The target is a DUF2004 domain-containing protein from Bacteroidota.

Target sequence: MTIKHFEEIDLNNLSDYYSKEIKLNGNTVNVDLNFDSATLTESDVNNLNNVFNLLQDLLKNSLTWIQQDLRTGVDVQEYINFHLEDFFEEEPEEILVGTDKSLSNQDRFLQTLHVSRIGIYPSTKDNYVVMDYMTNEDLSNYILVINVKSDLNLNYITIES

Starting binder: MRLRARHALVYDRDGLKVYMFPERGLPPGRHYKVVVIYRDEDGDLVYPEHFIEAEDDDELERKLRAIVEFYEELVRRLR

Modelled complex:
Amino acid sequence: MTIKHFEEIDLNNLSDYYSKEIKLNGNTVNVDLNFDSATLTESDVNNLNNVFNLLQDLLKNSLTWIQQDLRTGVDVQEYINFHLEDFFEEEPEEILVGTDKSLSNQDRFLQTLHVSRIGIYPSTKDNYVVMDYMTNEDLSNYILVINVKSDLNLNYITIES
Amino acid sequence: MRLRARHALVYDRDGLKVYMFPERGLPPGRHYKVVVIYRDEDGDLVYPEHFIEAEDDDELERKLRAIVEFYEELVRRLR
């Protein structure tokens, strides 16, 4: 029994942290595993492998959740406003460079977002997968954080620094 | 009802905005980065970042209020 993408892990001698870069849709994404226990059950391994088997669906769903939060929530709007209206208000083109100028600045900002890290925490049910979305990392270290439950449904979106 | 972290924008009056973000990589619920921005007719001023470490919500509120009051006084003198 092995963990997809992490087949080298000795499940009988588990460390608390593993990390590697994985190519997803032509982009490099850092993926890490965070263990609170020295042992995993067969169910734990199956749940981990389910994340990796459904990774493309998770990426697609996270974009949908971001767009839904923008329409009906507050967190994505605060992330955009912080960057466009407050931090780069005088020079919005600085962070919007290379985006489609026919779109609103808000929609242009969404075009800058990408997943930089996916963290997996098998000992939790509520924040089982944590996806870090970033805008241009040379200009901002603020993270749009997508918290995903162990059933791969959205828990909540927040902003961290 | 939300059972998660509060909104990042915690103060917005008279051109003074204060944001509070959880710090990544530190113990959850006790470490925050505070960003202060003041906008007048000439544009935005972004002040140096502040950091709060607090053991409970009362300490967090006291420390946040102290930062807000400091900048309220500072910008009042600019007007």

All structures and outcomes here are computed predictions, which may not reflect real binding.

## Mutant 1: A8N, F21V, V46H

Together, the binder replacements A8N, F21V and V46H are predicted to be neutral, so the starting design remains the incumbent. N8 adds hydrogen bonds to target T158 and the I159 backbone. The smaller V21 loses target F82, keeps Y142 and I159, and meets E160 and S161, while H46 makes no lasting contact. Gains and losses may cancel.

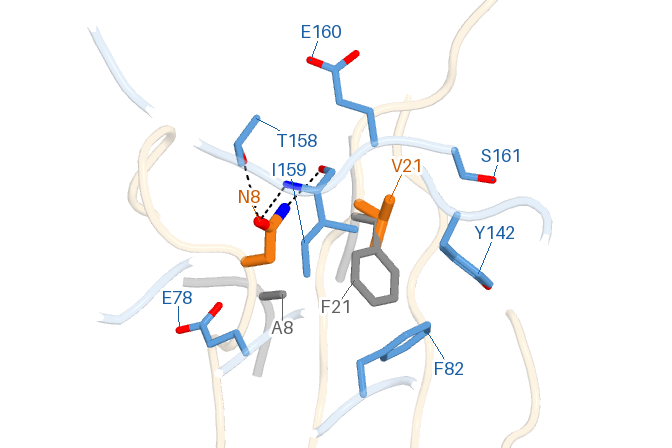
F21V and A8N near target F82, Y142, T158 and I159, with old side chains gray, new ones orange and target residues blue. These views use one predicted model apiece and draw its polar contacts as dashes; the discussion ignores those that don't recur across predictions.

## Mutant 2: L9E, F21L, D42S

The mutant carrying L9E, F21L and D42S comes out far behind in the prediction. It cannot be placed reliably, so only the old contacts offer clues. E9 may be repelled by nearby target E78, and leucine may fit poorly where F21 lies against target F82, Y142 and I159.

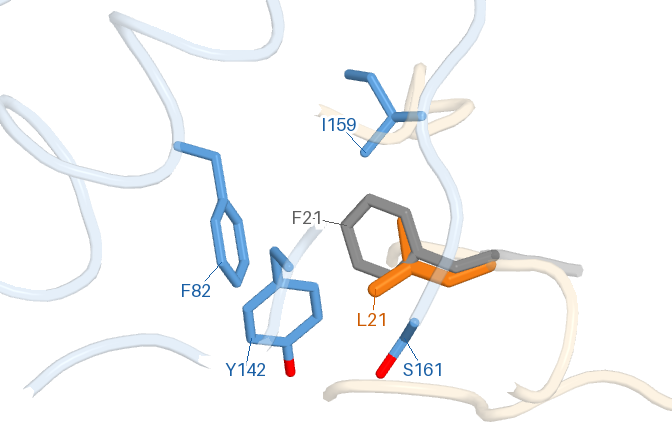
F21L, overlaid on the incumbent's pose, with target F82, Y142, I159 and S161.

## Mutant 3: R2N, A8Y, L9V

Combining R2N, A8Y and L9V leaves the prediction about level, and the incumbent stays. Y8 lies against target D75, E78 and I159 and adds hydrogen bonds, but N2 gives up the salt bridge to D75. V9, like leucine, only grazes target E78. Again, a better-connected position 8 brings no net gain in combination.

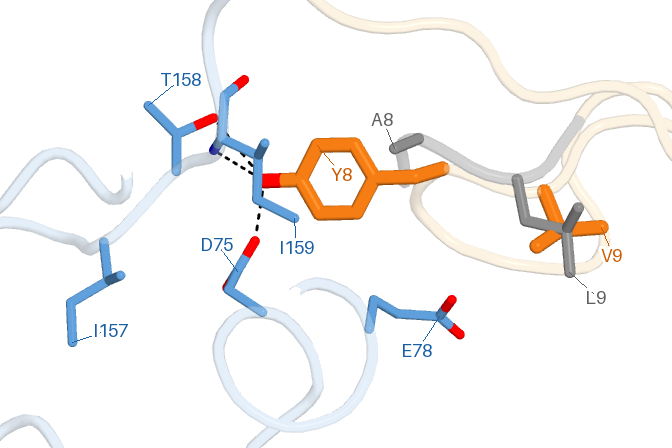
A8Y and L9V beside target D75, E78, T158 and I159.

## Mutant 4: Y47K

Y47K is predicted to be strongly beneficial and gives the new incumbent. The tyrosine in this loop has no stable partner, whereas lysine rests against target F87 and hydrogen-bonds to its backbone. Binder R39 shifts from target E85 and D86 to salt bridges with E89 and E90, and binder D44 no longer crowds E89. Both the direct contact and better charge pairing along this acidic stretch probably help.

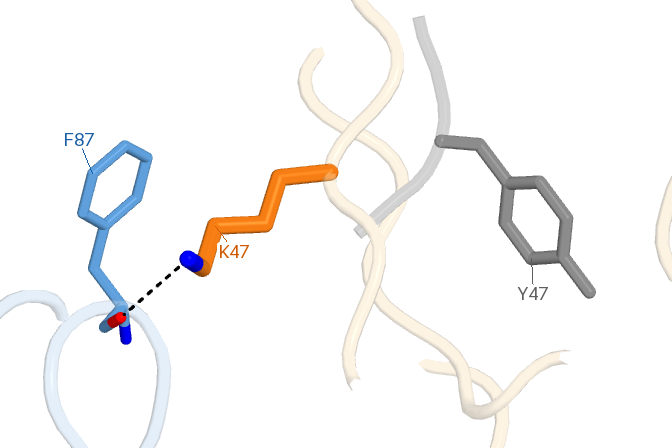
Y47K next to target F87.

## Mutant 5: F21L, V35T, I37T

With F21L, V35T and I37T, the design falls far behind and has no dependable predicted placement. The original strand residues cover target F82, Y142 and D86. Threonines make that surface more polar, plausibly spoiling the packing. F21L has now appeared in both unplaceable mutants, but never alone.

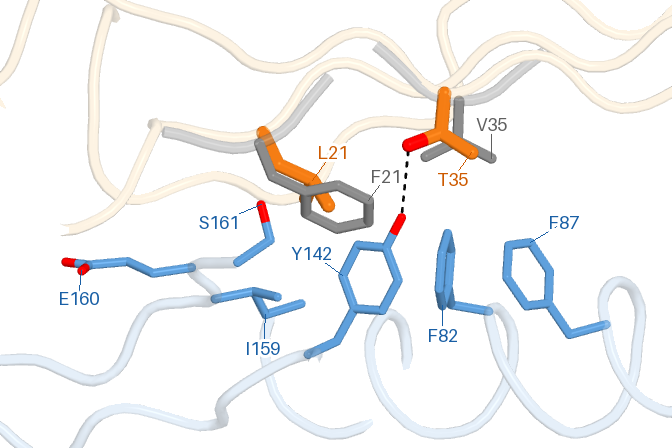
F21L and V35T with target F82, F87, Y142 and I159.

## Mutant 6: Y19M, L45N, K47D

The set Y19M, L45N and K47D is predicted to be strongly deleterious. M19 still meets target F82 but loses the tyrosine's packing and hydrogen bond with D86. N45 lets go of target E90, and D47 of F87. Aspartate also reverses a charge near an acidic surface, a likely further cost.

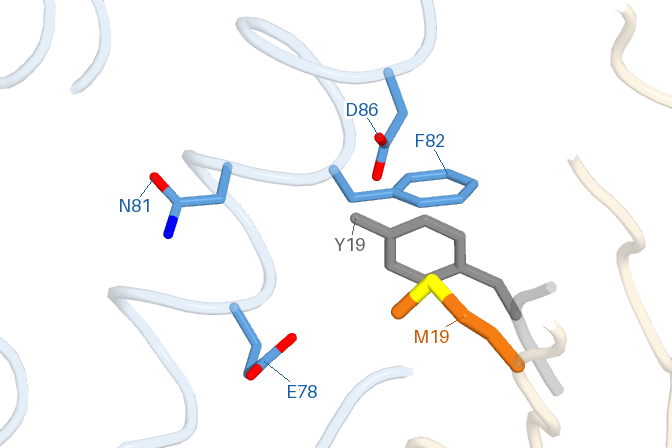
Y19M facing target F82 and D86.

## Mutant 7: H7R, E23Q, H31Y

H7R, E23Q and H31Y come out ahead in the prediction, and all are carried forward. The contacts do not explain why: position 7 still leans on target V74, position 23 still brushes S161, and position 31 stays unengaged. Adding an arginine and removing a glutamate may simply suit an acidic target.

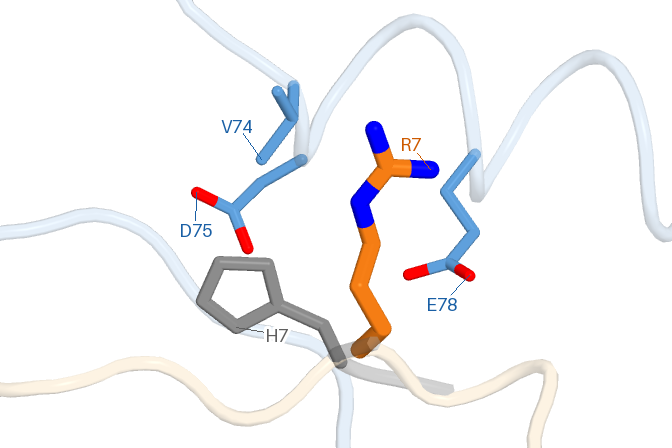
H7R near target V74, D75 and E78.

## Mutant 8: K63E

K63E is predicted to be neutral and is not kept. Neither side chain engages the target from this binder helix, which suggests that charge matters little this far from the interface.

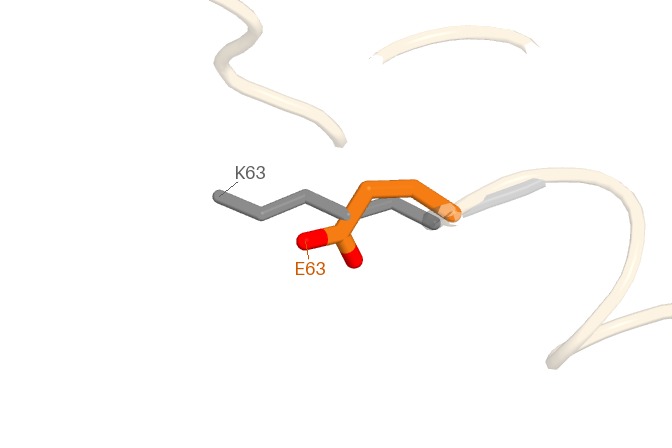
K63E, with no target residue close enough to draw.

## Mutant 9: Y19F, K33A, V35T

Introducing Y19F, K33A and V35T puts the design behind the incumbent. F19 preserves the packing but lacks the hydroxyl that bonds to target D86. A33 loses the lysine's hydrogen bonds to target Y142 and S161. T35 gains one to target Y142 but leaves F82. Any of these losses could contribute.

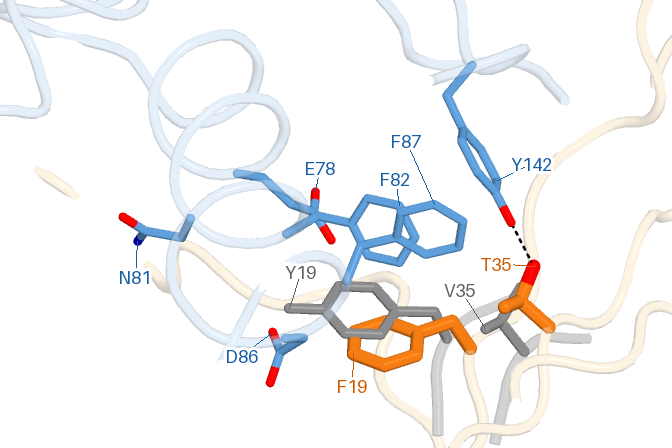
Y19F and V35T among target F82, D86, F87 and Y142.

## Mutant 10: A5H

A5H makes no appreciable difference to the prediction, so the incumbent stands. Alanine only skims target D75, I157 and T158, and histidine finds no regular partner, as might be expected at a peripheral loop position.

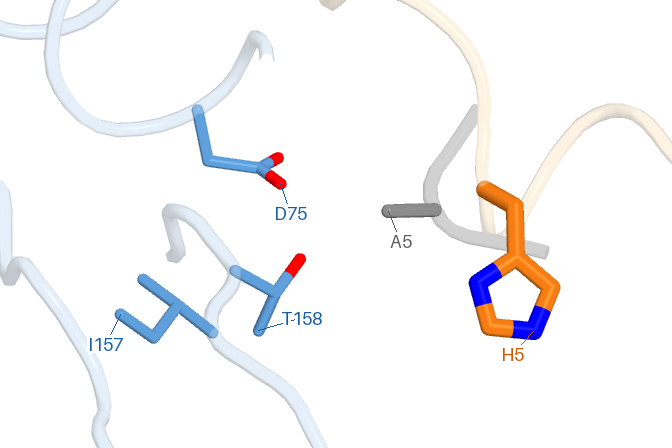
A5H near target D75, I157 and T158.

## Mutant 11: L3M, P22Q, R24V

L3M, P22Q and R24V are jointly predicted to be deleterious. Positions 22 and 24 retain their main-chain hydrogen bonds with target S161, and position 3 has little contact to lose. Valine, however, cannot replace the arginine's salt bridges to target D132 and E160. That loss probably outweighs relief from the nearby positive charge of target R117.

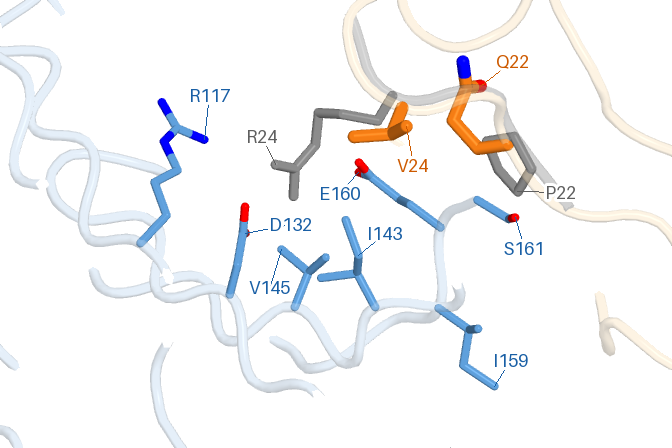
R24V and P22Q with target R117, D132, E160 and S161.

## Mutant 12: I37E

On its own, I37E comes out far behind in the prediction. A hydrophobic side chain lying against target D86 becomes a carboxylate beside another carboxylate. The binder shifts, its K33 loses a hydrogen bond to target Y142, and its V35 leaves that ring. Repulsion at one site seems to disturb the wider interface.

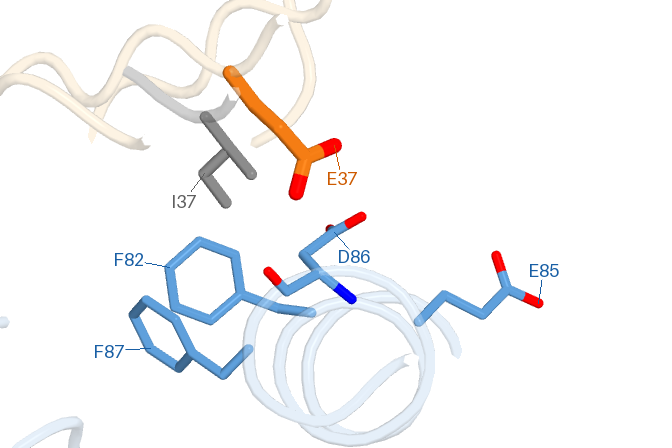
I37E beside target F82, E85, D86 and F87.

## Mutant 13: I37V, L45K, I52L

The predicted effect of I37V, L45K and I52L is deleterious. V37 still reaches target D86, and position 52 remains outside the interface. K45 trades the leucine's packing and backbone hydrogen bond with target E90 for a salt bridge to D86 and a bond to the E85 backbone. Binder K47 also loses its bond to target F87, so the new salt bridge may come at too high a price.

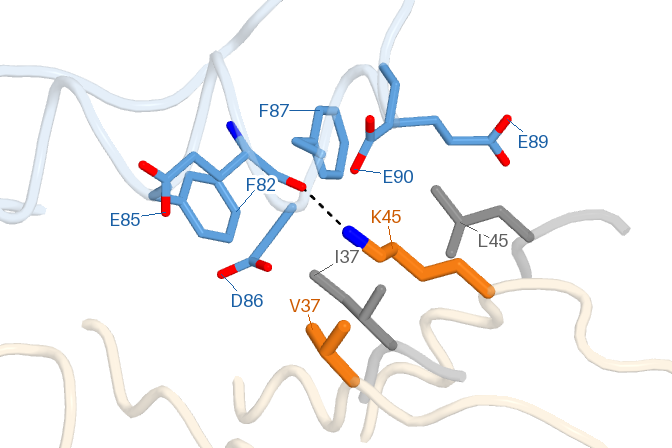
L45K and I37V near target E85, D86 and E90.

## Mutant 14: R7H, I37V, L45Q

Reverting position 7 with R7H, alongside I37V and L45Q, leaves the design behind the incumbent. H7 keeps target V74 and adds a hydrogen bond to D75. Q45 turns from target E90 toward E85 and D86, much as lysine does, and binder R39 loses its bridge to E90. Leaving E90 is a plausible cost, though the shorter V37 and the reversion cannot be excluded.

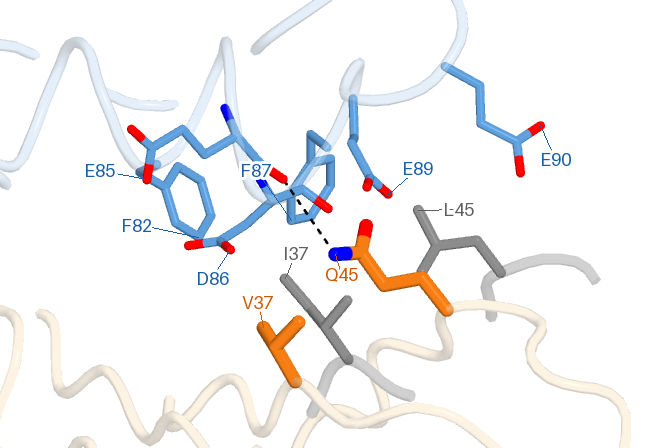
L45Q and I37V with target E85, D86 and E90.

## Mutant 15: I37A, G43H, L45M

As a group, I37A, G43H and L45M are predicted to be deleterious. A37 still touches target D86, but neither H43 nor M45 holds E90, and binder K47 moves its hydrogen bond from the target's F87 backbone to that of D86. Hydrophobicity alone may not suffice at position 45, although the simultaneous shortening at 37 confounds that reading.

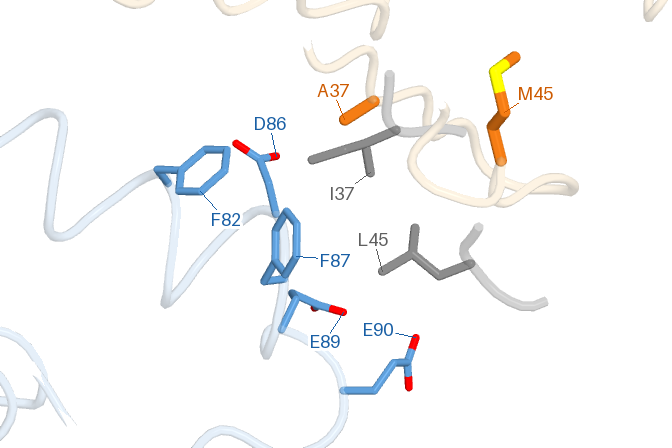
I37A and L45M near target D86, F87 and E90.

## Mutant 16: A5L, L9K, L26P

The mutant with A5L, L9K and L26P comes out ahead in the prediction and becomes the incumbent. K9 keeps the backbone hydrogen bond to target E78 and adds a salt bridge to D86, while L5 and P26 make no persistent contact. Binder V35 gains target F87, and binder E49 takes over from K33 in hydrogen-bonding to target Y142, though F21 and R24 each shed some packing. K9 is the likeliest contributor, but no mutant isolates it.

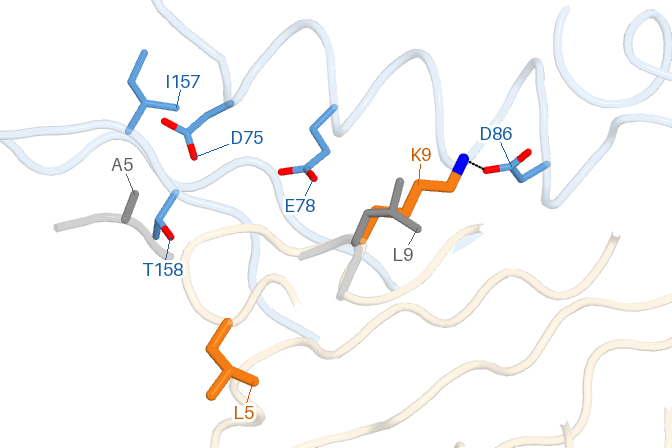
L9K and A5L with target D75, E78, D86 and T158.

## What the predictions favor

The best design overall is predicted to be far ahead of the start. It carries A5L, H7R, L9K, E23Q, L26P, H31Y and Y47K.

Its sequence: MRLRLRRAKVYDRDGLKVYMFPQRGPPPGRYYKVVVIYRDEDGDLVKPEHFIEAEDDDELERKLRAIVEFYEELVRRLR

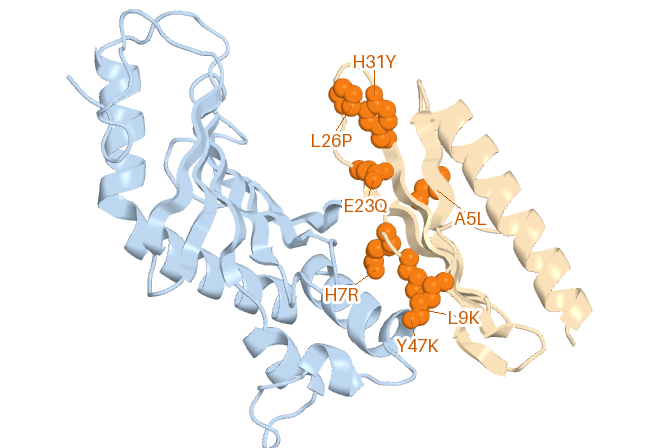
The whole final complex, with the target pale blue, the binder pale orange and side chains that differ from the start as orange spheres.

The predictions favor a hydrophobic strand surface over target F82, F87 and Y142, formed by binder Y19, F21, V35 and I37, with the Y19 hydroxyl bonded to target D86. Valine at 21 is tolerated in one combination. At the edges, binder L45 rests on target E90, and the P22 backbone and K33 side chain hold target S161.

Around this core, they favor well-placed positive side chains: binder K9 and K17 at target D86, R24 at target D132 and E160, and R39 at target E89 and E90. Lysine at binder position 47, against target F87, is the only gain traced to a single replacement. Binder positions 5, 8 and 63 appear permissive.

The clearest thing to avoid is an acid at binder position 37. Evidence from combined replacements also argues against acids at 9 and 47, leucine at 21, threonine at 35, shortening I37, and giving up Y19, R24, K33 or L45.